Researcher: The target is a two-component response regulator from Enterobacteriaceae, possibly a single domain of it: MSRHTLELDGEPIKLTRAEYEMLVAFVTNPGEILSRERLLRMLSARRVENPDLRTVDVLIRRLRHKLSADLLVTQHGEGYFLAADVC

The starting nanobody is: QVQLQESGGGLVQAGGSLRLSCAASGNISSSSTMGWYRQAPGKERELVASITSRGSTNYADSVKGRFTISRDNAKNTVYLQMNSLKPEDTAVYYCAAARTVRISAHRKIVLDYRYWGQGTQVTVSS

Here is the predicted structure of the unmutated complex.
């Protein structure tokens, strides 16, 4: 009940809660560069456990593998942004 | 892997017409949005027209009333009918297809224009 399904090109995919909440952070803030610290705070607020900033980078890498390599773009020294339109 | 192949470009006099075609091959989703972009020398790539799998269309203001996008889902092909062509329509025209991520609980769709064709040149002489 707690996990939400997503579809990639019409096919269901599974994300962990941490991966899902990270994707939602980008989708609800389209066009924004989200810093690693802001992403960590958003995950912590959703009770996604892990106090480590390296967890953010790992989750970004996992999302890139599960969705698209170029969907989440690294802005060096600033964070990450979603390189896609949201409707 | 998705591949997009444009055709139908060429040289035409102002006031003339051209019809561009874009055939998609590979694992393209039937729910994919497809579109046409164009890029003139020294300018940024711009959206010309897009069409969803269900047939909803969107057009740049500069082409409304002159260009028509259409789609044949059985052939995975999208078309751009270009009428009343002007010299300012001169550009390389690119076909594009979006990957989609649907997030049901938030009622959001992410459109990631990942796939691009090689482009076809359209030149409109005065």
């Amino acid at each position: 009940m707690s996990r939400h399904t997503l579809e990639l090109d019409g096919e269901p995919i599974k994300l962990t809660r941490a991966e899902y909440e990270m994707l939602v952070a980008f989708v609800t803030n389209p066009g924004e560069i989200l810093s690693r610290e802001r992403l960590l705070r958003m995950l912590s607020a959703r009770r996604v456990e892990n106090p480590d900033l390296r967890t953010v980078d790992v989750l970004i890498r996992r999302l890139r593998h599960k969705l698209s390599a170029d969907l989440l773009v690294t802005q060096h020294g600033e964070g990450y942004f979603l390189a896609a339109d949201v409707c | 892997q998705v591949q997009l192949q444009e055709s139908g470009g060429g040289l035409v006099q102002a006031g003339g017409s051209l019809r561009l075609s874009c055939a998609a091959s590979g694992n393209i989703s039937s729910s994919s949005t497809m579109g046409w972009y164009r890029q003139a020398p020294g300018k940024e790539r711009e959206l010309v027209a897009s069409i969803t799998s269900r047939g909803s269309t969107n057009y740049a203001d500069s082409v409304k009333g002159r260009f028509t996008i259409s789609r044949d889902n059985a052939k995975n092909t999208v078309y751009l009918q270009m009428n009343s062509l002007k010299p300012e329509d001169t550009a390389v025209y690119y076909c594009a297809a979006a990957r989609t991520v649907r997030i049901s609980a938030h009622r959001k769709i992410v459109l990631d224009y990942r796939y691009w064709g090689q482009g076809t040149q359209v030149t409109v002489s005065s």

Modeller: All structures and outcomes here are computed rather than measured, so any statement about binding is a prediction.

Researcher: Numbering each chain sequentially, the first candidate has Thr100→Asp and Leu111→Phe in the binder's CDR3 loop. How does it fare?

Modeller: The modelled interface deteriorates sharply. Originally, Thr100 and Leu111 make backbone hydrogen bonds with target Asp9 and Asp85, respectively, but this candidate cannot be placed reliably. Repulsion from Asp9 or crowding by the new ring could be responsible. The starting design remains the template, the best so far, on which each candidate is built.

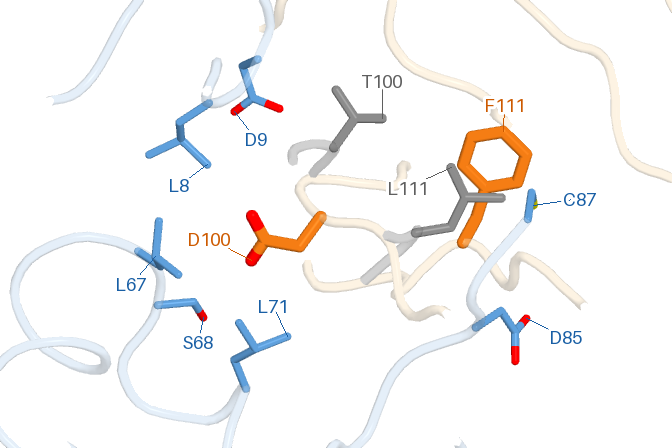
Thr100→Asp and Leu111→Phe are overlaid on the earlier pose, with old side chains gray, new ones orange, and target residues, including Asp9, Asp85 and Cys87, blue. The close-ups each come from a single predicted structure, whose polar contacts are dashed; the text counts only contacts that most of the models share.

Researcher: What about Ser32→Glu in CDR1 with Arg114→Glu in CDR3?

Modeller: The modelled interface deteriorates, so neither is kept. Ser32 has no consistent contact, whereas Arg114 hydrogen-bonds to target Ser68 and forms a salt bridge with Asp70. Reversing that charge plausibly repels the aspartate, though the candidate's placement is uncertain.

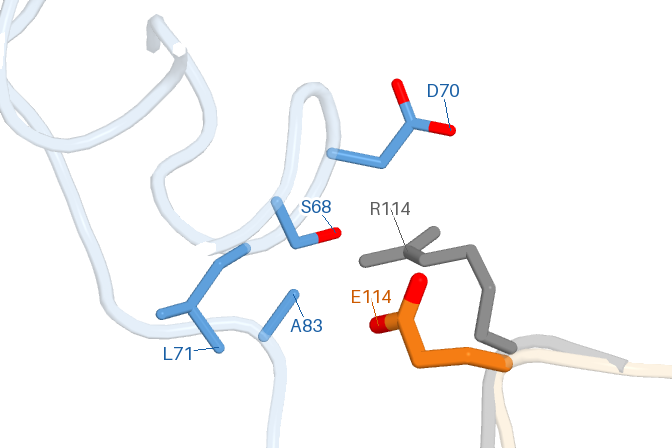
Arg114→Glu is overlaid on the earlier pose beside target Ser68 and Asp70.

Researcher: And Arg114→Gln alone?

Modeller: Again the modelled interface deteriorates, and no dependable pose emerges. Glutamine can hydrogen-bond but cannot form the salt bridge with target Asp70, which suggests that the positive charge helps this template. Arginine stays.

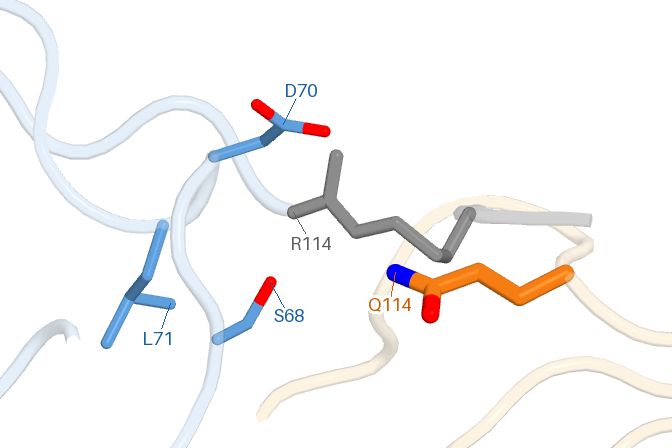
Arg114→Gln is shown with target Ser68, Asp70 and Leu71.

Researcher: What do Val101→Ile and His106→Tyr do in CDR3?

Modeller: They improve the modelled interface, and both enter the template. Where valine only grazes the target, Ile101 rests against its Leu6 and Leu67. Tyr106 gives up histidine's hydrogen bond to target Tyr20, but still lies against Tyr20 and Val24 and reaches Thr28. Fuller coverage of this largely hydrophobic surface probably outweighs the losses, which include binder Arg114's hydrogen bond to target Ser68. Neither substitution can be credited alone.

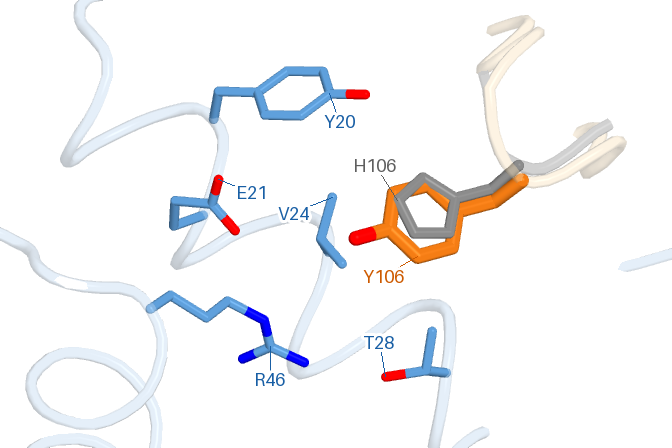
His106→Tyr is shown with target Tyr20, Val24, Thr28 and Arg46.

Researcher: How about Ser29→Asn and Ser31→Thr in CDR1?

Modeller: The modelled interface is essentially unchanged. Position 29 loses its hydrogen bond to the backbone of target Asp9, while position 31 gains one. The exchange seems to cancel out, and the template keeps both serines.

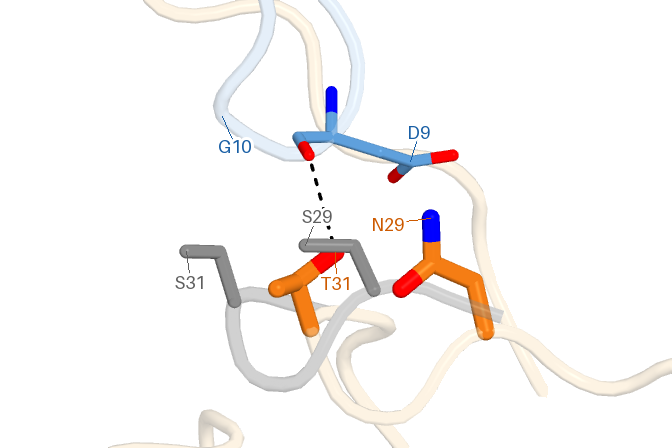
Ser29→Asn and Ser31→Thr appear beside target Asp9 and Gly10.

Researcher: What happens with Tyr113→Pro in CDR3?

Modeller: The modelled interface deteriorates, so the template stands. Tyrosine only brushes target Asp85, and that contact hardly explains why the candidate lacks a reliable pose. Proline restricts the backbone, which may not suit the loop in this sequence context.

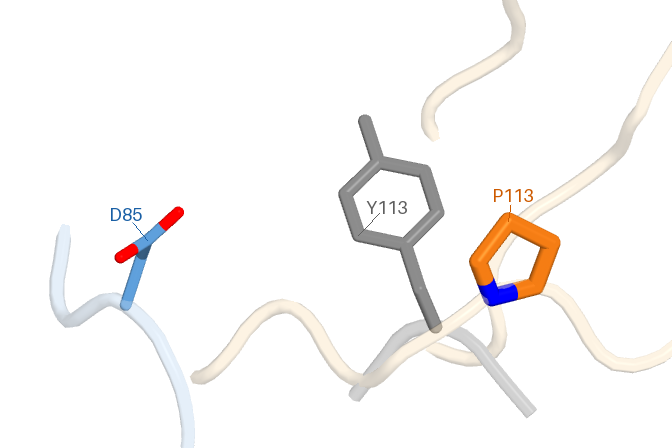
Tyr113→Pro is shown with target Asp85.

Researcher: And Arg99→Met with Arg102→Tyr, also in CDR3?

Modeller: With this pair the modelled interface deteriorates, and both are dropped. Arg99 lies against target Leu8, forms a salt bridge with Asp9 and hydrogen-bonds to the backbone of Leu67. Methionine cannot replace those polar interactions. Binder Arg102 holds target Glu7 through its backbone, so position 99 is the likelier cause, although the new contacts are uncertain.

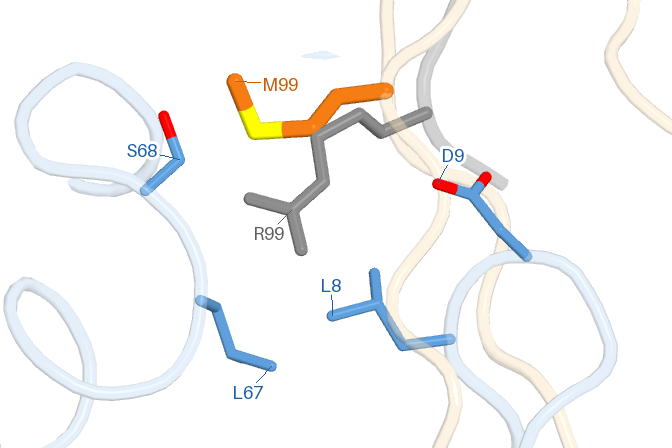
Arg99→Met is overlaid on the earlier pose near target Leu8, Asp9 and Leu67.

Researcher: What of Ser29→Lys in CDR1 with Arg102→His in CDR3?

Modeller: The modelled interface holds level, and neither is adopted. Lys29 loses serine's contact with target Asp9, while His102 retains the backbone hydrogen bond to target Glu7. Neither original side chain appears essential.

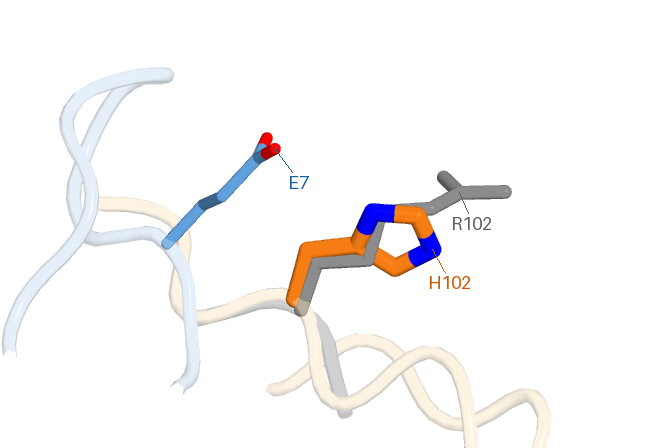
Arg102→His appears beside target Glu7.

Researcher: How does Ile103→Tyr in CDR3 fare?

Modeller: The modelled interface deteriorates severely. Isoleucine nestles against Tyr20, Leu23 and Val27 on a target helix, whereas the tyrosine candidate has no trustworthy placement. The site probably lacks room for a long ring with a polar tip, and Ile103 stays.

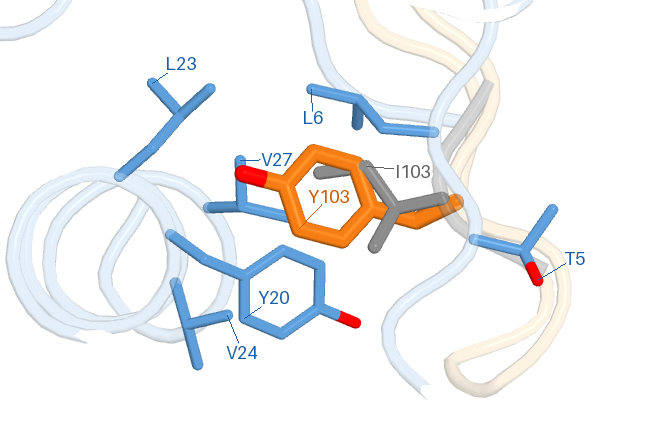
Ile103→Tyr is shown with target Tyr20, Leu23 and Val27.

Researcher: And Arg99→Gln by itself?

Modeller: It makes the modelled interface deteriorate greatly, leaving the pose unresolved. Glutamine is polar but shorter and neutral, so it cannot reproduce the salt bridge to target Asp9 and may not reach the backbone of Leu67. This single substitution points to the importance of Arg99, which is retained.

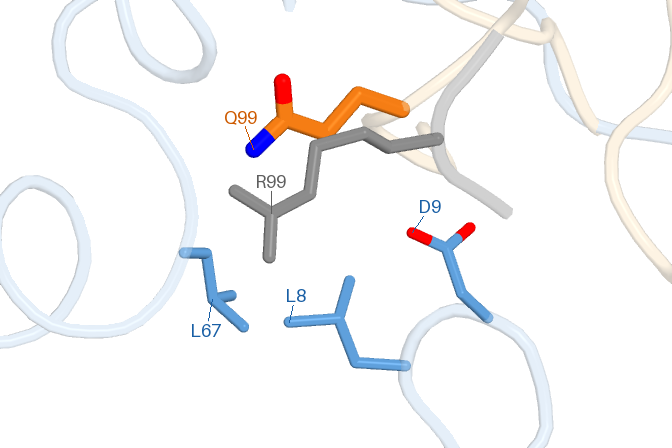
Arg99→Gln is overlaid on the earlier pose beside target Leu8, Asp9 and Leu67.

Researcher: What comes of combining Ile101→Pro, Ser104→Asn and Asp112→Gly in CDR3?

Modeller: The modelled interface deteriorates, and the binder sits differently. Position 101 leaves target Leu6 and Leu67 for Leu23, Val27, Leu71 and Leu82. Gly112 loses aspartate's contacts with target Ser68 and Leu71 and merely skims Leu8, while position 104 stays unengaged. Proline and glycine may reshape the loop. None of the three is kept.

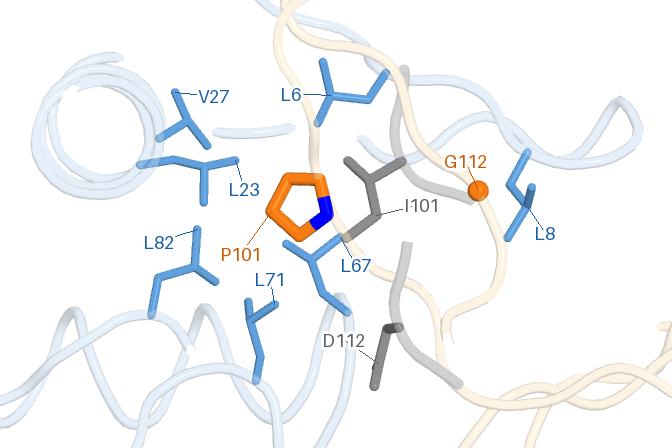
Ile101→Pro and Asp112→Gly are shown with target Leu6, Leu23, Leu67 and Leu71.

Researcher: What about Thr100→Ala and Ser104→Leu in that loop?

Modeller: They make no real difference to the modelled interface, so the template is unchanged. Ala100 preserves the backbone hydrogen bonding to target Asp9, suggesting that threonine's side chain is dispensable. Leu104 adds only glancing contact with target Thr5 and Glu7.

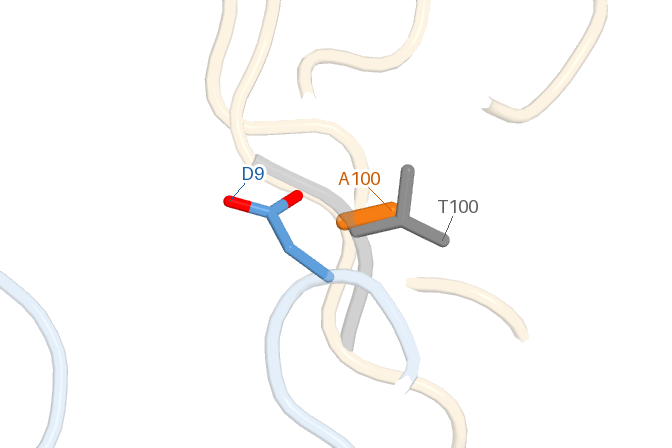
Thr100→Ala appears beside target Asp9.

Researcher: And Ser104→Pro, Asp112→Phe and Tyr113→Pro together?

Modeller: The modelled interface improves greatly, making this the template. Phe112 trades aspartate's hydrogen bond to target Ser68 for broad contact with Ser68, Asp70, Leu71 and Ala84, and removes a negative charge near Asp70. Pro104 just grazes target Thr5, and Pro113 has no lasting contact. Elsewhere, binder Leu47 and Asn58 now meet target Asp85 and Cys87, respectively. The ring is a plausible contributor, but its effect is not isolated. Pro113 is unfavorable alone, so context seems to matter.

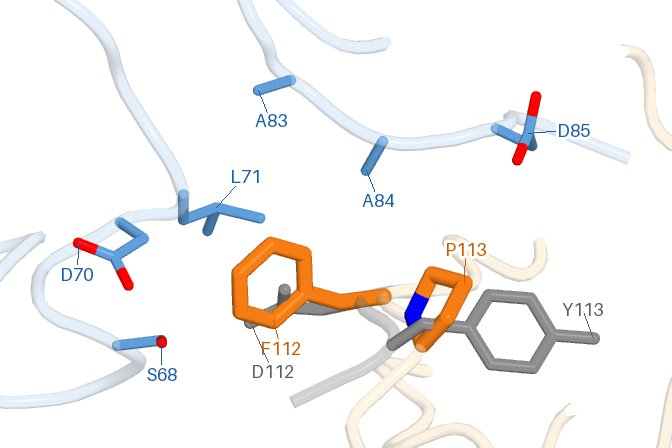
Asp112→Phe and Tyr113→Pro are shown with target Ser68, Asp70, Leu71, Ala84 and Asp85.

Researcher: How do Tyr106→Ser, Val110→Leu and Leu111→Ile in CDR3 compare?

Modeller: The modelled interface stays about the same, and none is carried forward. Ser106 gives up tyrosine's contacts with target Val24, Thr28 and Arg46, scarcely reaching Tyr20. Leu110 keeps target Val27 and adds Val86, while Ile111 preserves leucine's contacts with target Asp85 and Cys87. Gains may offset losses.

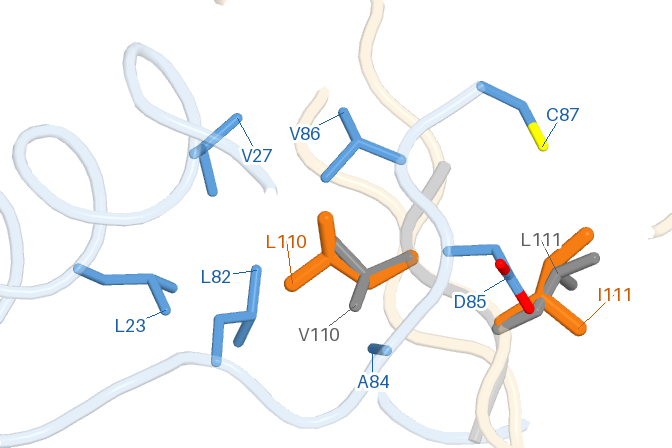
Val110→Leu and Leu111→Ile appear with target Val27, Asp85, Val86 and Cys87.

Researcher: What does Thr33→Ala in CDR1 do?

Modeller: The modelled interface improves, and Ala33 joins the template. The contacts do not explain why: neither residue consistently touches the target, and some interactions elsewhere disappear, including binder Tyr106's hydrogen bond to target Arg46.

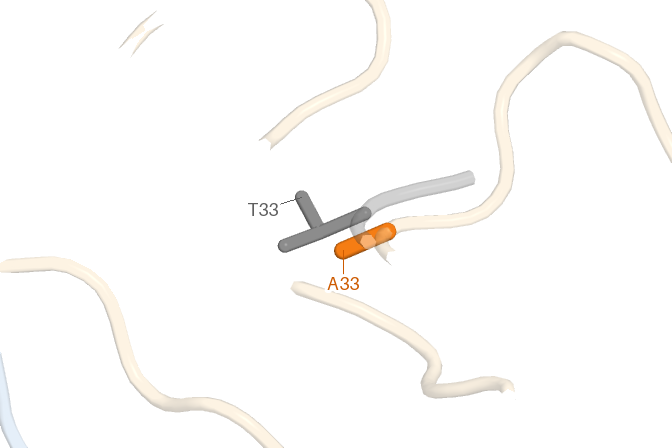
Thr33→Ala is shown with no target residue near enough to draw.

Researcher: And Lys108→Thr in CDR3?

Modeller: The modelled interface deteriorates steeply, so lysine stays. Lys108 lies across target Val27 and Val86, whereas threonine instead makes a backbone hydrogen bond with target Cys87. Despite some gains elsewhere, binder framework residues Tyr37 and Leu47 lose interactions with target Asp85. Lysine's long hydrocarbon stem probably provides coverage that a short, branched side chain cannot.

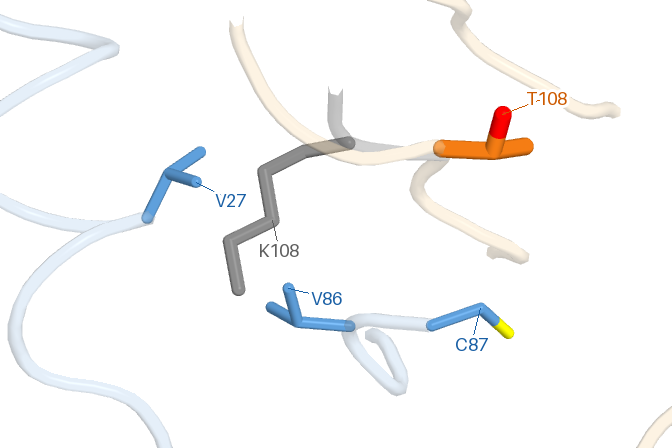
Lys108→Thr is shown with target Val27, Val86 and Cys87.

Researcher: What about Tyr106→Phe with Leu111→Ala?

Modeller: Here the modelled interface deteriorates heavily, and neither is kept. Phe106 retains target Val24 but loses Tyr20 and Thr28. Ala111 preserves the backbone bond to target Asp85, yet binder Leu47 and Asn58 lose their packing against the target's tail. Since an earlier candidate tolerates serine at 106, shrinking residue 111 may be the larger problem, though that is not isolated.

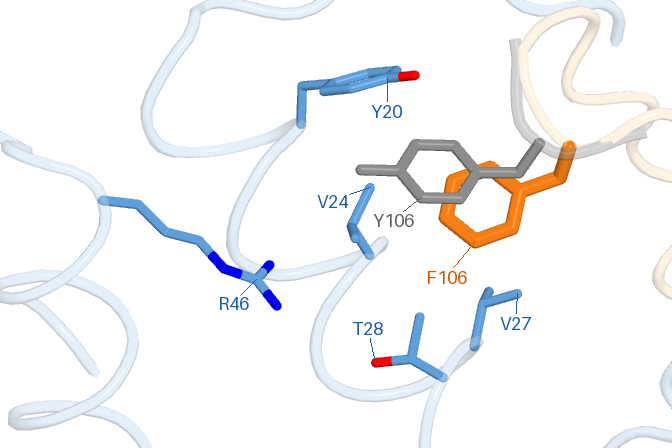
Tyr106→Phe appears with target Tyr20, Val24 and Thr28.

Researcher: How does Arg54→His in CDR2 fare alongside Thr100→Ser and Arg114→Asp in CDR3?

Modeller: The modelled interface deteriorates sharply, and the pose shifts. His54 loses arginine's salt bridge to target Glu7, position 100 switches its backbone partner from target Asp9 to Cys87, and position 114 loses a faint contact with target Ser68. Removing positive charge near an acidic surface may contribute. The template stands.

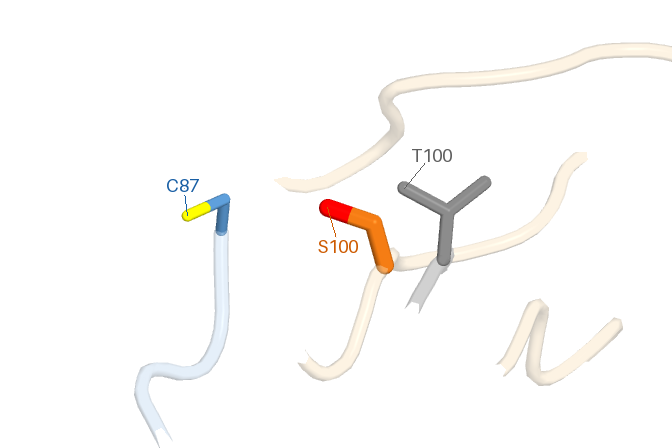
Thr100→Ser is shown near target Cys87, with the old binder overlaid on the new pose.

Researcher: Which design comes out best overall?

Modeller: The template carrying Thr33→Ala, Val101→Ile, Ser104→Pro, His106→Tyr, Asp112→Phe and Tyr113→Pro. Its modelled interface improves greatly on the start and is predicted with confidence. Its sequence is: QVQLQESGGGLVQAGGSLRLSCAASGNISSSSAMGWYRQAPGKERELVASITSRGSTNYADSVKGRFTISRDNAKNTVYLQMNSLKPEDTAVYYCAAARTIRIPAYRKIVLFPRYWGQGTQVTVSS

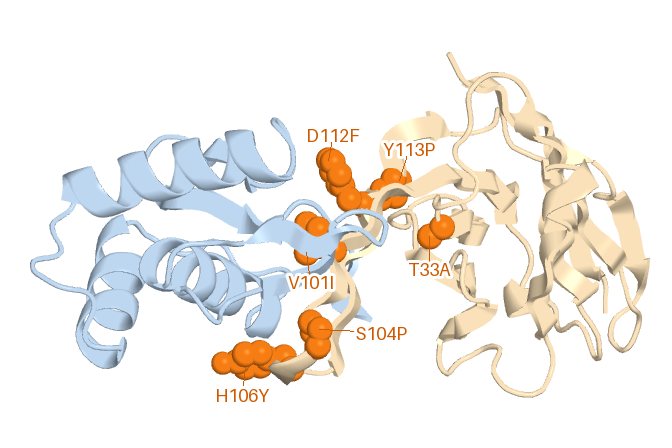
The whole final complex shows the target in pale blue and the binder in pale orange, with side chains that differ from the start as orange spheres.

Researcher: So what does this target want from a binder?

Modeller: The predictions favor a CDR3 that pairs backbone to backbone with two target segments: binder positions 100 and 102 with Asp9 and Glu7, and 109 and 111 with Cys87 and Asp85. Some side-chain variation is tolerated there, including Ala100, His102 and Ile111.

For the target's hydrophobic face, they favor isoleucines at binder positions 101 and 103, a long side chain at 108 and an aliphatic one at 110. Tyr106 and Phe112 extend the coverage, although each arrives with other substitutions. Among the polar contacts, binder Arg99 facing target Asp9 has the clearest support, with binder Arg54 and Tyr37 engaging target Glu7 and Asp85.

The predictions argue against neutralizing Arg99, putting tyrosine at 103 or shortening Lys108. Replacing Arg114 also fares poorly. Less certainly, because the substitutions come in groups, they disfavor adding acidic residues near the target's aspartates or making position 111 tiny or aromatic.